# Minibinder mutants against a PaaI family thioesterase

An aromatic residue dominates this site: a tryptophan near the end of a target helix, flanked by a loop that carries acidic residues. The target is a PaaI family thioesterase from Actinomycetota, and the binder is a 65-residue minibinder.

Target sequence: MADDATVPVPSAPGAGAGRPTEDGAGEPTPTEGPRGFDGITSFIGMRWEDPQTIRLAIRPELINRGGLLSGVVTYALVDYCMGSTLWAQTSEAEHIATISISINYIQTAVEGEIVCRTELDRRNRSVGILKSEIHHEDGRLMVTAIGSYSIFPARRRLR

Starting binder sequence: MEELSEEFRRAIEIIRKYVERLGMRLAQLSEEFAMVKLRGKLYTILDPESLSEFLKVFEEALREQ

Co-folded model of the target and the binder:
Amino acid sequence: MADDATVPVPSAPGAGAGRPTEDGAGEPTPTEGPRGFDGITSFIGMRWEDPQTIRLAIRPELINRGGLLSGVVTYALVDYCMGSTLWAQTSEAEHIATISISINYIQTAVEGEIVCRTELDRRNRSVGILKSEIHHEDGRLMVTAIGSYSIFPARRRLR
Amino acid sequence: MEELSEEFRRAIEIIRKYVERLGMRLAQLSEEFAMVKLRGKLYTILDPESLSEFLKVFEEALREQ
């Protein structure tokens, strides 16, 4: 079976991890699983409440060697939440991809539920700036983040 | 009781077949959450009620084509 798993667009694969899976986009998403979404959301257990809000129940599989919730998990929450937030606030004519995410790990947790909330801070025609926070169910602030995303035309060719 | 995910999955499979015909954009984010853009509006599908509500809009759009 021929595959194009080689991903020649460096920004798209990393950027794609945080955005919704889209049908027929100009940027290929060859890592969509057979179910139309990637396995990272399933493994981590991300549960969207709305496009700007993801909840996660901390499980033992998500705890790092130091006995704390892994920063990779909270990074993933931010990335996916920013992607869904921006996608929801773009038109049918627009695709998105991650440019960069800056994340601050403030404190962590070992149990309970956490919530990532994201807002689109501002955008122009080609770039969106997003802000995220992760809080524990007890109210503690765990993570703050700022991200930038490219916004570009969905249609690659006329006809 | 079975999770919503099987009913959700079957519905998404049907909706996906008509993405190009209706000019929709569909993003499935998890086993239980998807977003659809149809005729300039955003619909979120996350429970049986939101799925039922979207399917009514979906069927209406199909009838109008």

Everything below is computed, not measured: models generate each interface, and scoring those interfaces predicts the effect on binding.

The tryptophan is W87. Around it lie S84 and A88 on the same helix, and T90, S91 and E92 on the loop that follows. W48 and P51 form a second patch, and F37 a third. In the starting design, binder residues R25, A27, M35 and K37 all contact W87, F33 and L29 reach W48, and Q28 and E31 meet F37. This design is the first template; a mutant replaces it only when predicted to bind better.

## M35L, K37I, L42E

What M35L, K37I and L42E together do to binding is, by prediction, weaken it severely, so the template stands. On strand 2, M35 packs against P51, S84, W87 and A88, while the K37 side chain hydrogen-bonds to T90 and to the backbone of W87 and T90. L42, on strand 3, touches A88. The mutant has no reliably modelled pose, so its new contacts cannot be read. One plausible factor is that isoleucine cannot replace lysine's hydrogen bonds.

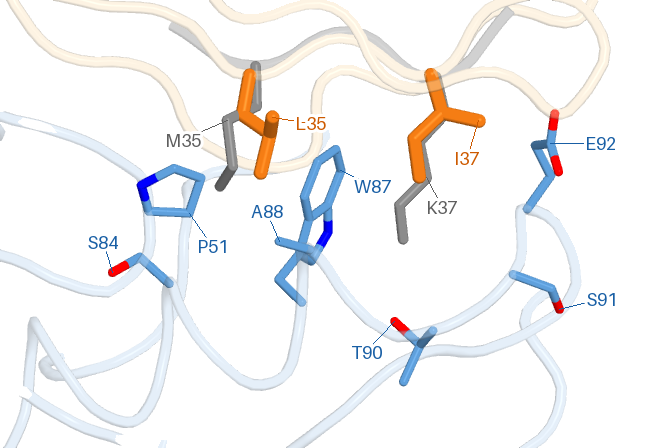
Close-up of M35L and K37I, with old side chains in gray, new ones in orange and target residues, including W87, T90 and E92, in blue. The close-ups each come from a single predicted structure, whose polar contacts are dashed; the discussion ignores those that don't recur across predictions.

## L26T, E31Q, G40K

L26T, E31Q and G40K in the binder are expected to lower affinity for the target by a wide margin, and the template is kept. L26 only grazes W87. E31, in a loop, forms a salt bridge with target R35 and packs on F37, and the backbone of G40 hydrogen-bonds to E92. The replacements settle into no dependable pose. Glutamine carries no charge, so loss of the salt bridge may contribute, though the three mutations cannot be separated.

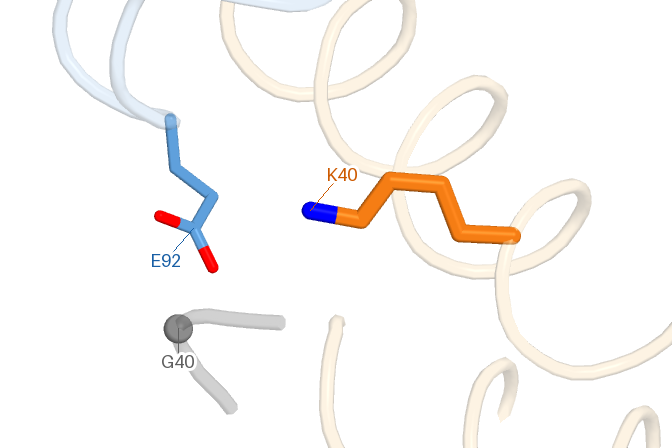
Close-up of G40K beside target residue E92.

## R25K, F33Y, G40I

The binder bearing R25K, F33Y and G40I is predicted to stick to the target far worse than the template, which remains in place. R25, on strand 1, packs on W87 and E92, and its side chain hydrogen-bonds to the backbone of E92 and E94. F33 lies in a loop against W48, D50 and P51; G40 offers its backbone to E92. No trustworthy contacts emerge for the mutant. Isoleucine's bulk in place of glycine may be one difficulty.

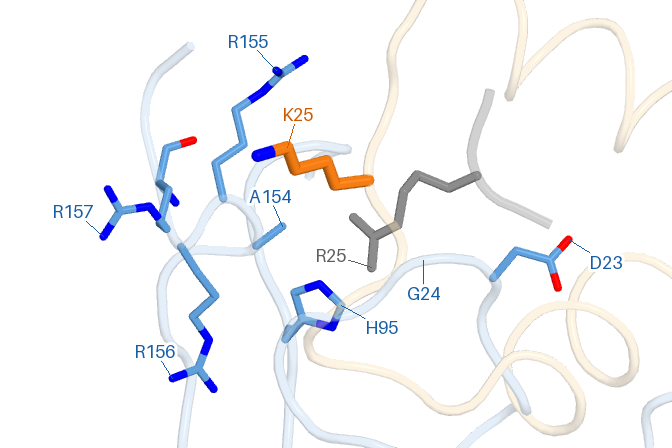
Close-up of R25K, with target residues including H95, A154 and R155.

## R16E

Entry note: the R16E variant of this binder is predicted to bind the target about as tightly as the template, which is therefore retained. R16, on helix 1, makes only marginal contact with target R35 and G36. E16 makes no lasting contact, and the modelled pose shifts. Even a full reversal of charge appears to matter little here, probably because the original side chain contributes so little.

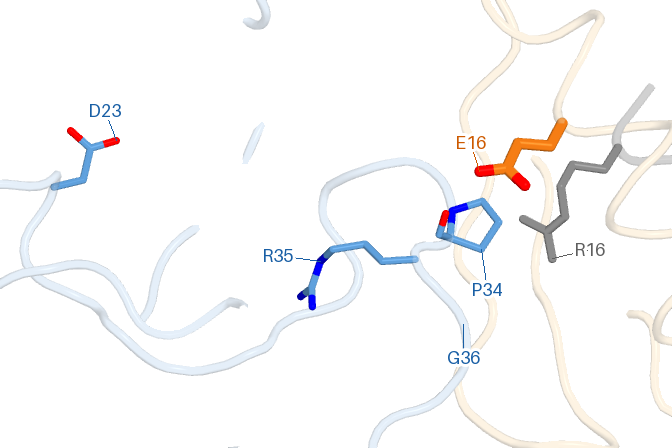
Close-up of R16E, with target residues D23, P34, R35 and G36.

## R25Y, E31Q, R39A

What R25Y, E31Q and R39A do to binding is, by prediction, weaken it greatly; the template does not change. R25 supplies packing on W87 and E92 plus side-chain hydrogen bonds to the backbone of E92 and E94. E31 pairs with R35, and R39, in a loop, lightly touches E92. The mutant's contacts are too uncertain to describe. Tyrosine keeps a large side chain but not arginine's positive charge, a possible handicap beside E92 and E94.

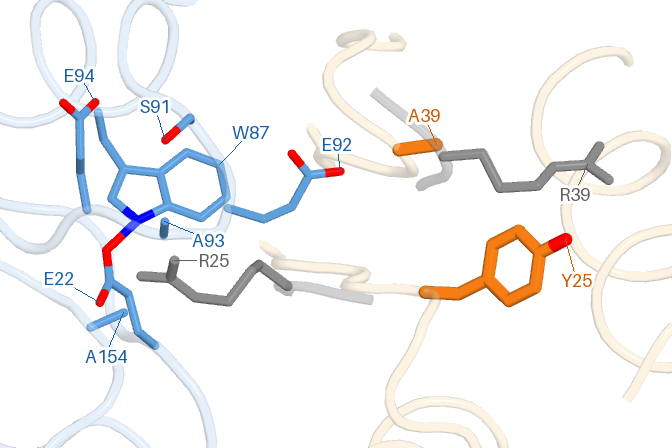
Close-up of R25Y and R39A, with target residues including W87, E92 and E94.

## R16E, Q28S, K37S

R16E, Q28S and K37S in the binder are expected to lower affinity for the target strongly, leaving the template as it was. R16E alone is predicted to be neutral, which directs suspicion to the other two mutations or to the combination. Q28 is a loop residue packed on F37; K37 is the strand 2 lysine bonded to W87 and T90. The new pose is unreliable. Serine is probably too short to reproduce lysine's reach.

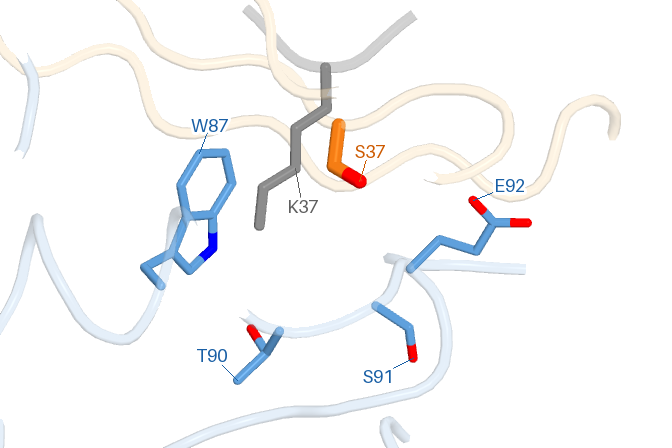
Close-up of K37S, with target residues W87, T90, S91 and E92.

## V19H

The binder bearing V19H is predicted to stick to the target as well as the template, and the template is not replaced. V19, on helix 1, has no stable contact with the target, and neither does H19, although the pose moves. A position outside the contact surface can presumably accept this change in polarity at little cost.

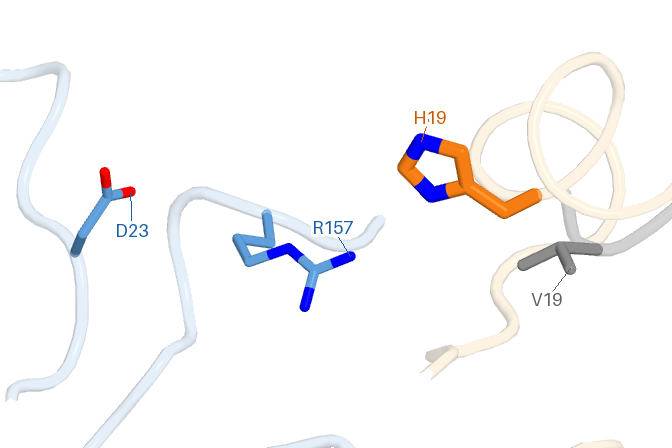
Close-up of V19H, with target residues D23 and R157.

## R25V

Entry note: the R25V variant of this binder is predicted to bind the target less tightly than the template, which stays. This mutation stands alone, so the loss belongs to position 25. R25 packs on W87 and E92 and hydrogen-bonds through its side chain to the backbone of E92 and E94. V25 has no well-defined modelled contacts. Valine is short, uncharged and unable to form those side-chain hydrogen bonds, which likely explains the loss.

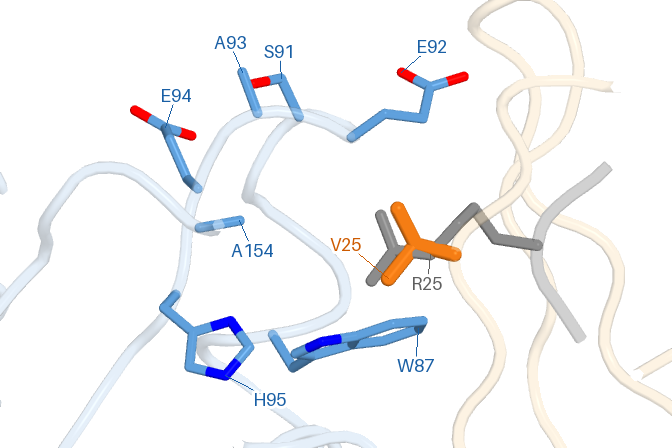
Close-up of R25V, with target residues including W87, E92 and E94.

## F33L

What F33L does to binding is, by prediction, weaken it heavily, and the template holds. Again a single mutation isolates the position. The F33 ring rests on W48, D50 and P51, whereas the contacts of L33 cannot be placed with confidence. Leucine is also apolar, so the missing aromatic ring is the likelier problem.

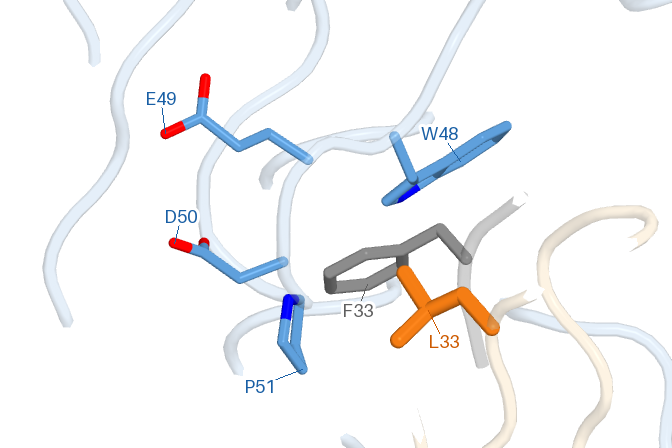
Close-up of F33L, with target residues W48, E49, D50 and P51.

## A27I, Q28V, L46K

A27I, Q28V and L46K in the binder are expected to lower affinity for the target, so the template carries on. A27, on strand 1, packs on W87; Q28 packs on F37; and L46, in a loop, has a slight contact with E49. None of the new side chains has a dependable position. The extra bulk of isoleucine against W87 may be unfavorable, but this mutant cannot assign the loss to any one mutation.

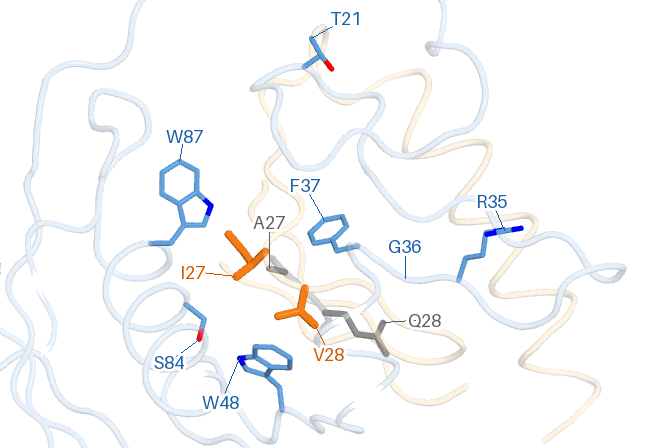
Close-up of A27I and Q28V, with target residues including F37 and W87.

## E31D, F33M, M35K

The binder bearing E31D, F33M and M35K is predicted to stick to the target far worse than the template, which is unchanged. E31 sits by R35 and F37, F33 by W48 and P51, and M35 among P51, S84, W87 and A88. The model gives no firm replacement contacts. Lysine brings charge into M35's largely apolar surroundings, a plausible source of trouble.

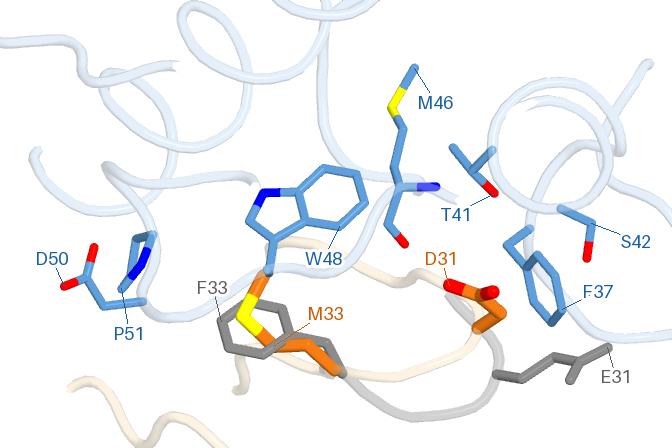
Close-up of E31D and F33M, with target residues including F37, W48 and P51.

## Q28V

Entry note: the Q28V variant of this binder is predicted to bind the target much more tightly than the template, and it becomes the new template. V28 still packs on F37, as Q28 did, while L42 gains a contact with W87. Apolar valine probably suits the phenylalanine better than polar glutamine does. The same mutation appeared in the weaker A27I, Q28V, L46K mutant, so one or both of its companions, or their combination, presumably outweighed it there.

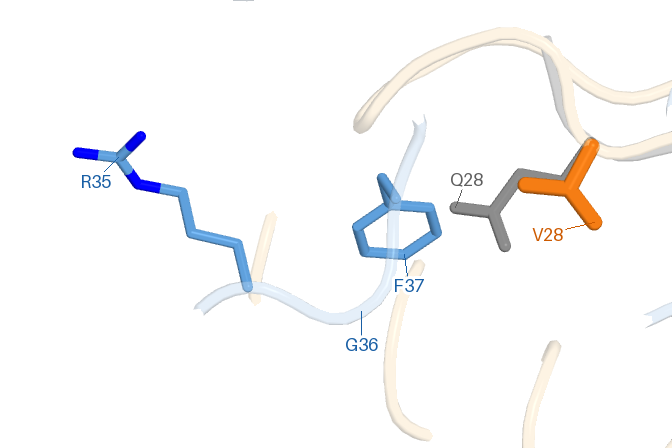
Close-up of Q28V, with target residues R35, G36 and F37.

## A27N, L29P, E31D

What A27N, L29P and E31D do to binding is, by prediction, strengthen it, and all three are carried into the template. N27 keeps the contact with W87 but loses P20. P29 also gives up P20, yet it retains W48 and the backbone hydrogen bond to T41, and adds Y80. D31 still packs on F37. The pose shifts. The new apolar contact between P29 and Y80 may help, but the gain belongs to the trio.

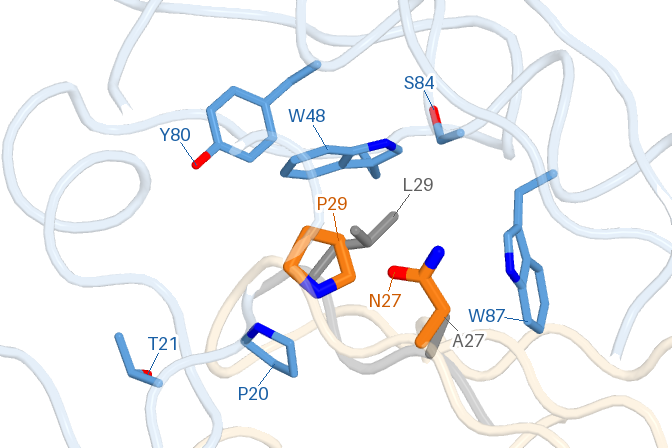
Close-up of L29P and A27N, with target residues including P20, W48, Y80 and W87.

## E3T, L4Y, L38Y

E3T, L4Y and L38Y in the binder are expected to raise affinity for the target, and the template takes on all three. Positions 3 and 4, near the start of the chain, have no steady target contact before or after. On strand 2, Y38 preserves the backbone hydrogen bond to E92 that L38 made. Nearby, the K37 side chain gains a hydrogen bond to the backbone of S91. That polar contact may contribute, but the contacts do not fully explain the improvement.

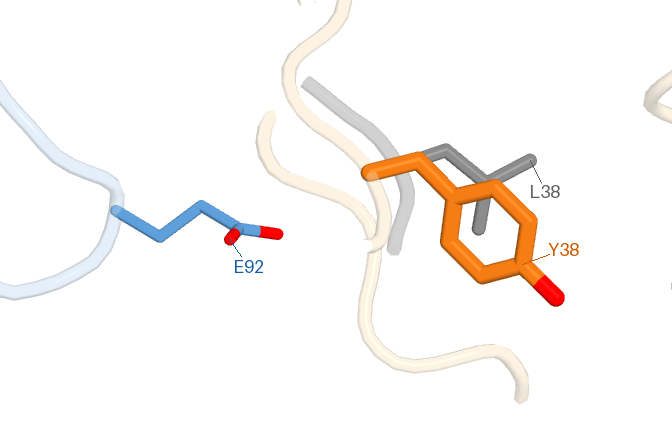
Close-up of L38Y beside target residue E92, with the old binder laid onto the new pose.

## R25K, V28A, F33I

The binder bearing R25K, V28A and F33I is predicted to stick to the target far worse than the template, which is retained. K25 still packs on W87 but loses E92 and the hydrogen bonds to the backbone of E92 and E94. A28 only brushes G36 and F37, and I33 keeps W48 but loses P51. With the pose shifted, F8 and I12 gain F37, while P29 loses Y80 and its backbone bond with D38. Alanine is probably too small to fill valine's place on F37.

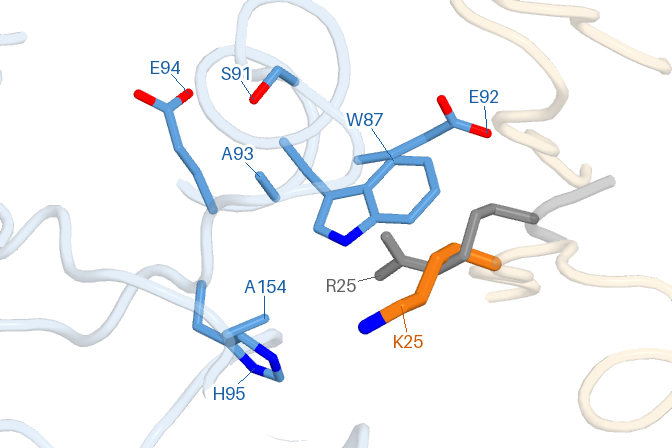
Close-up of R25K, with target residues including W87, E92 and E94.

## R16L, V36R, R39E

Entry note: the R16L, V36R, R39E variant of this binder is predicted to bind the target much less tightly than the template, so nothing is carried forward. In this template the R16 side chain hydrogen-bonds to the backbone of G36, V36 skims W87, and the R39 backbone bonds to E92. The mutant's interface cannot be read reliably. Glutamate at position 39 may suffer charge repulsion from E92.

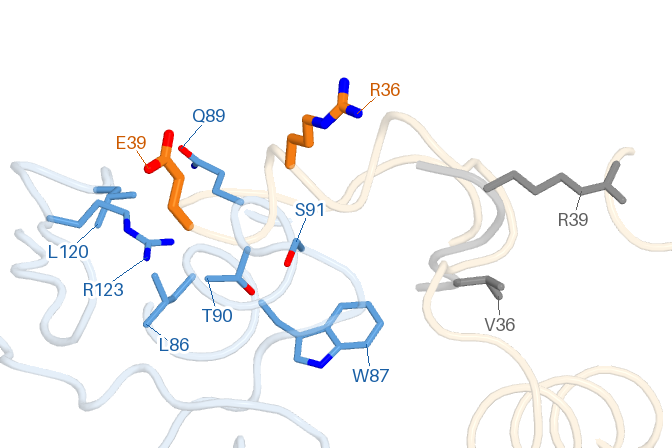
Close-up of V36R and R39E, with target residues including W87, T90 and R123.

## P29N, F33W, M35R

What P29N, F33W and M35R do to binding is, by prediction, weaken it drastically; the template persists. P29 contacts W48 and Y80 and makes backbone hydrogen bonds to D38 and T41. F33 packs on W48 and P51, and M35 on P51, S84, W87 and A88. No secure pose replaces these. Arginine's charge probably fits poorly in M35's mostly apolar pocket, though the share of each mutation is unknown.

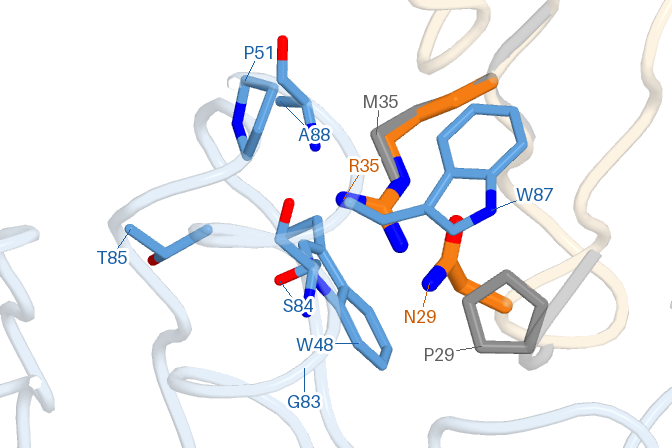
Close-up of P29N and M35R, with target residues including W48, P51, W87 and A88.

## R16K, D31E, L42R

R16K, D31E and L42R in the binder are expected to lower affinity for the target sharply, and the template remains. The K16 side chain bonds to the backbone of R35 instead of G36. E31 keeps F37 but loses D31's hydrogen bond with S42. The R42 side chain gains hydrogen bonds to the backbone of A88 and T90, but L42's packing on W87 and A88 disappears. P29 also loses D38 and Y80 as the pose shifts. The new polar bonds apparently do not repay the lost apolar packing.

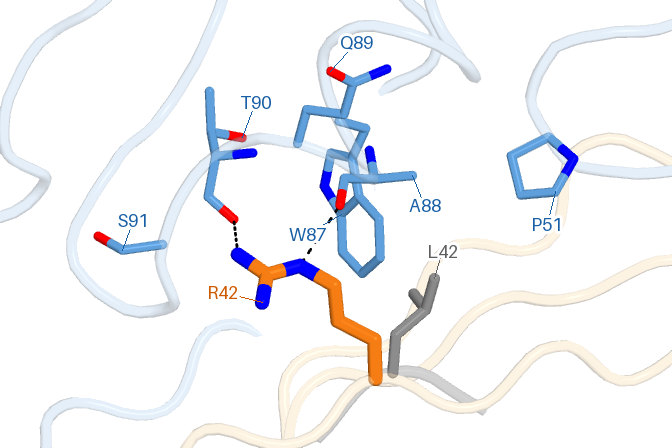
Close-up of L42R, with target residues including W87, A88 and T90.

## The final design

The best design overall is the template reached with E3T, L4Y and L38Y, which also carries Q28V, A27N, L29P and E31D. It is predicted to bind far better than the starting design, through a confidently modelled interface.

Final binder sequence: METYSEEFRRAIEIIRKYVERLGMRLNVPSDEFAMVKYRGKLYTILDPESLSEFLKVFEEALREQ

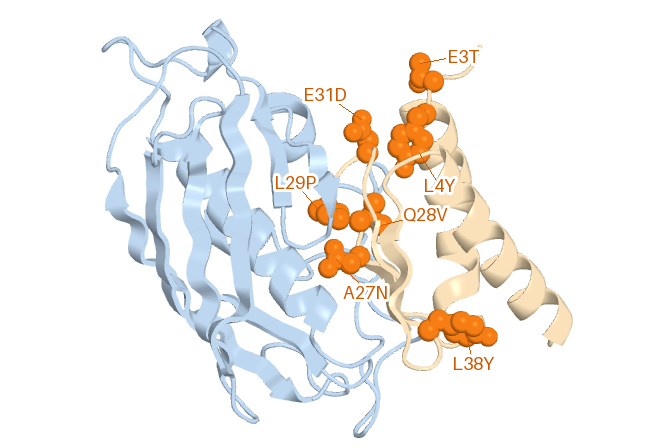
The whole final complex, with the target in pale blue, the binder in pale orange and the side chains that differ from the start as orange spheres.

## What this target wants from a binder

The predictions favor a binder that covers W87 with mixed chemistry. Arginine at position 25 combines packing with hydrogen bonds to the backbone of E92 and E94; valine alone is predicted to weaken binding, and lysine and tyrosine appear only in weaker combinations. Lysine at 37 serves the neighboring W87, T90 and S91 backbone, and isoleucine and serine there also occur only in losing groups. M35 and L42 supply apolar packing, and every mutant that replaces either one is predicted to do worse, always alongside other mutations.

At W48 and P51, phenylalanine at 33 is the favored side chain. Leucine alone is predicted to cost much, and tyrosine, methionine, isoleucine and tryptophan fare no better within groups. At F37, valine at 28 has the clearest support; alanine and serine appear only in losing combinations. Proline at 29 and aspartate at 31 belong to the favored design, but their separate contributions remain unresolved.

G40 and R39 meet E92 through their backbones, and the predictions give no support for the side chains tried in their place. Position 19 tolerates histidine. Position 16 tolerates glutamate in the starting design, but R16 later contacts G36, so that tolerance may not carry over. Above all, the predictions advise against placing charge where M35 and L42 pack, shortening R25 or K37, or giving up the aromatic ring of F33.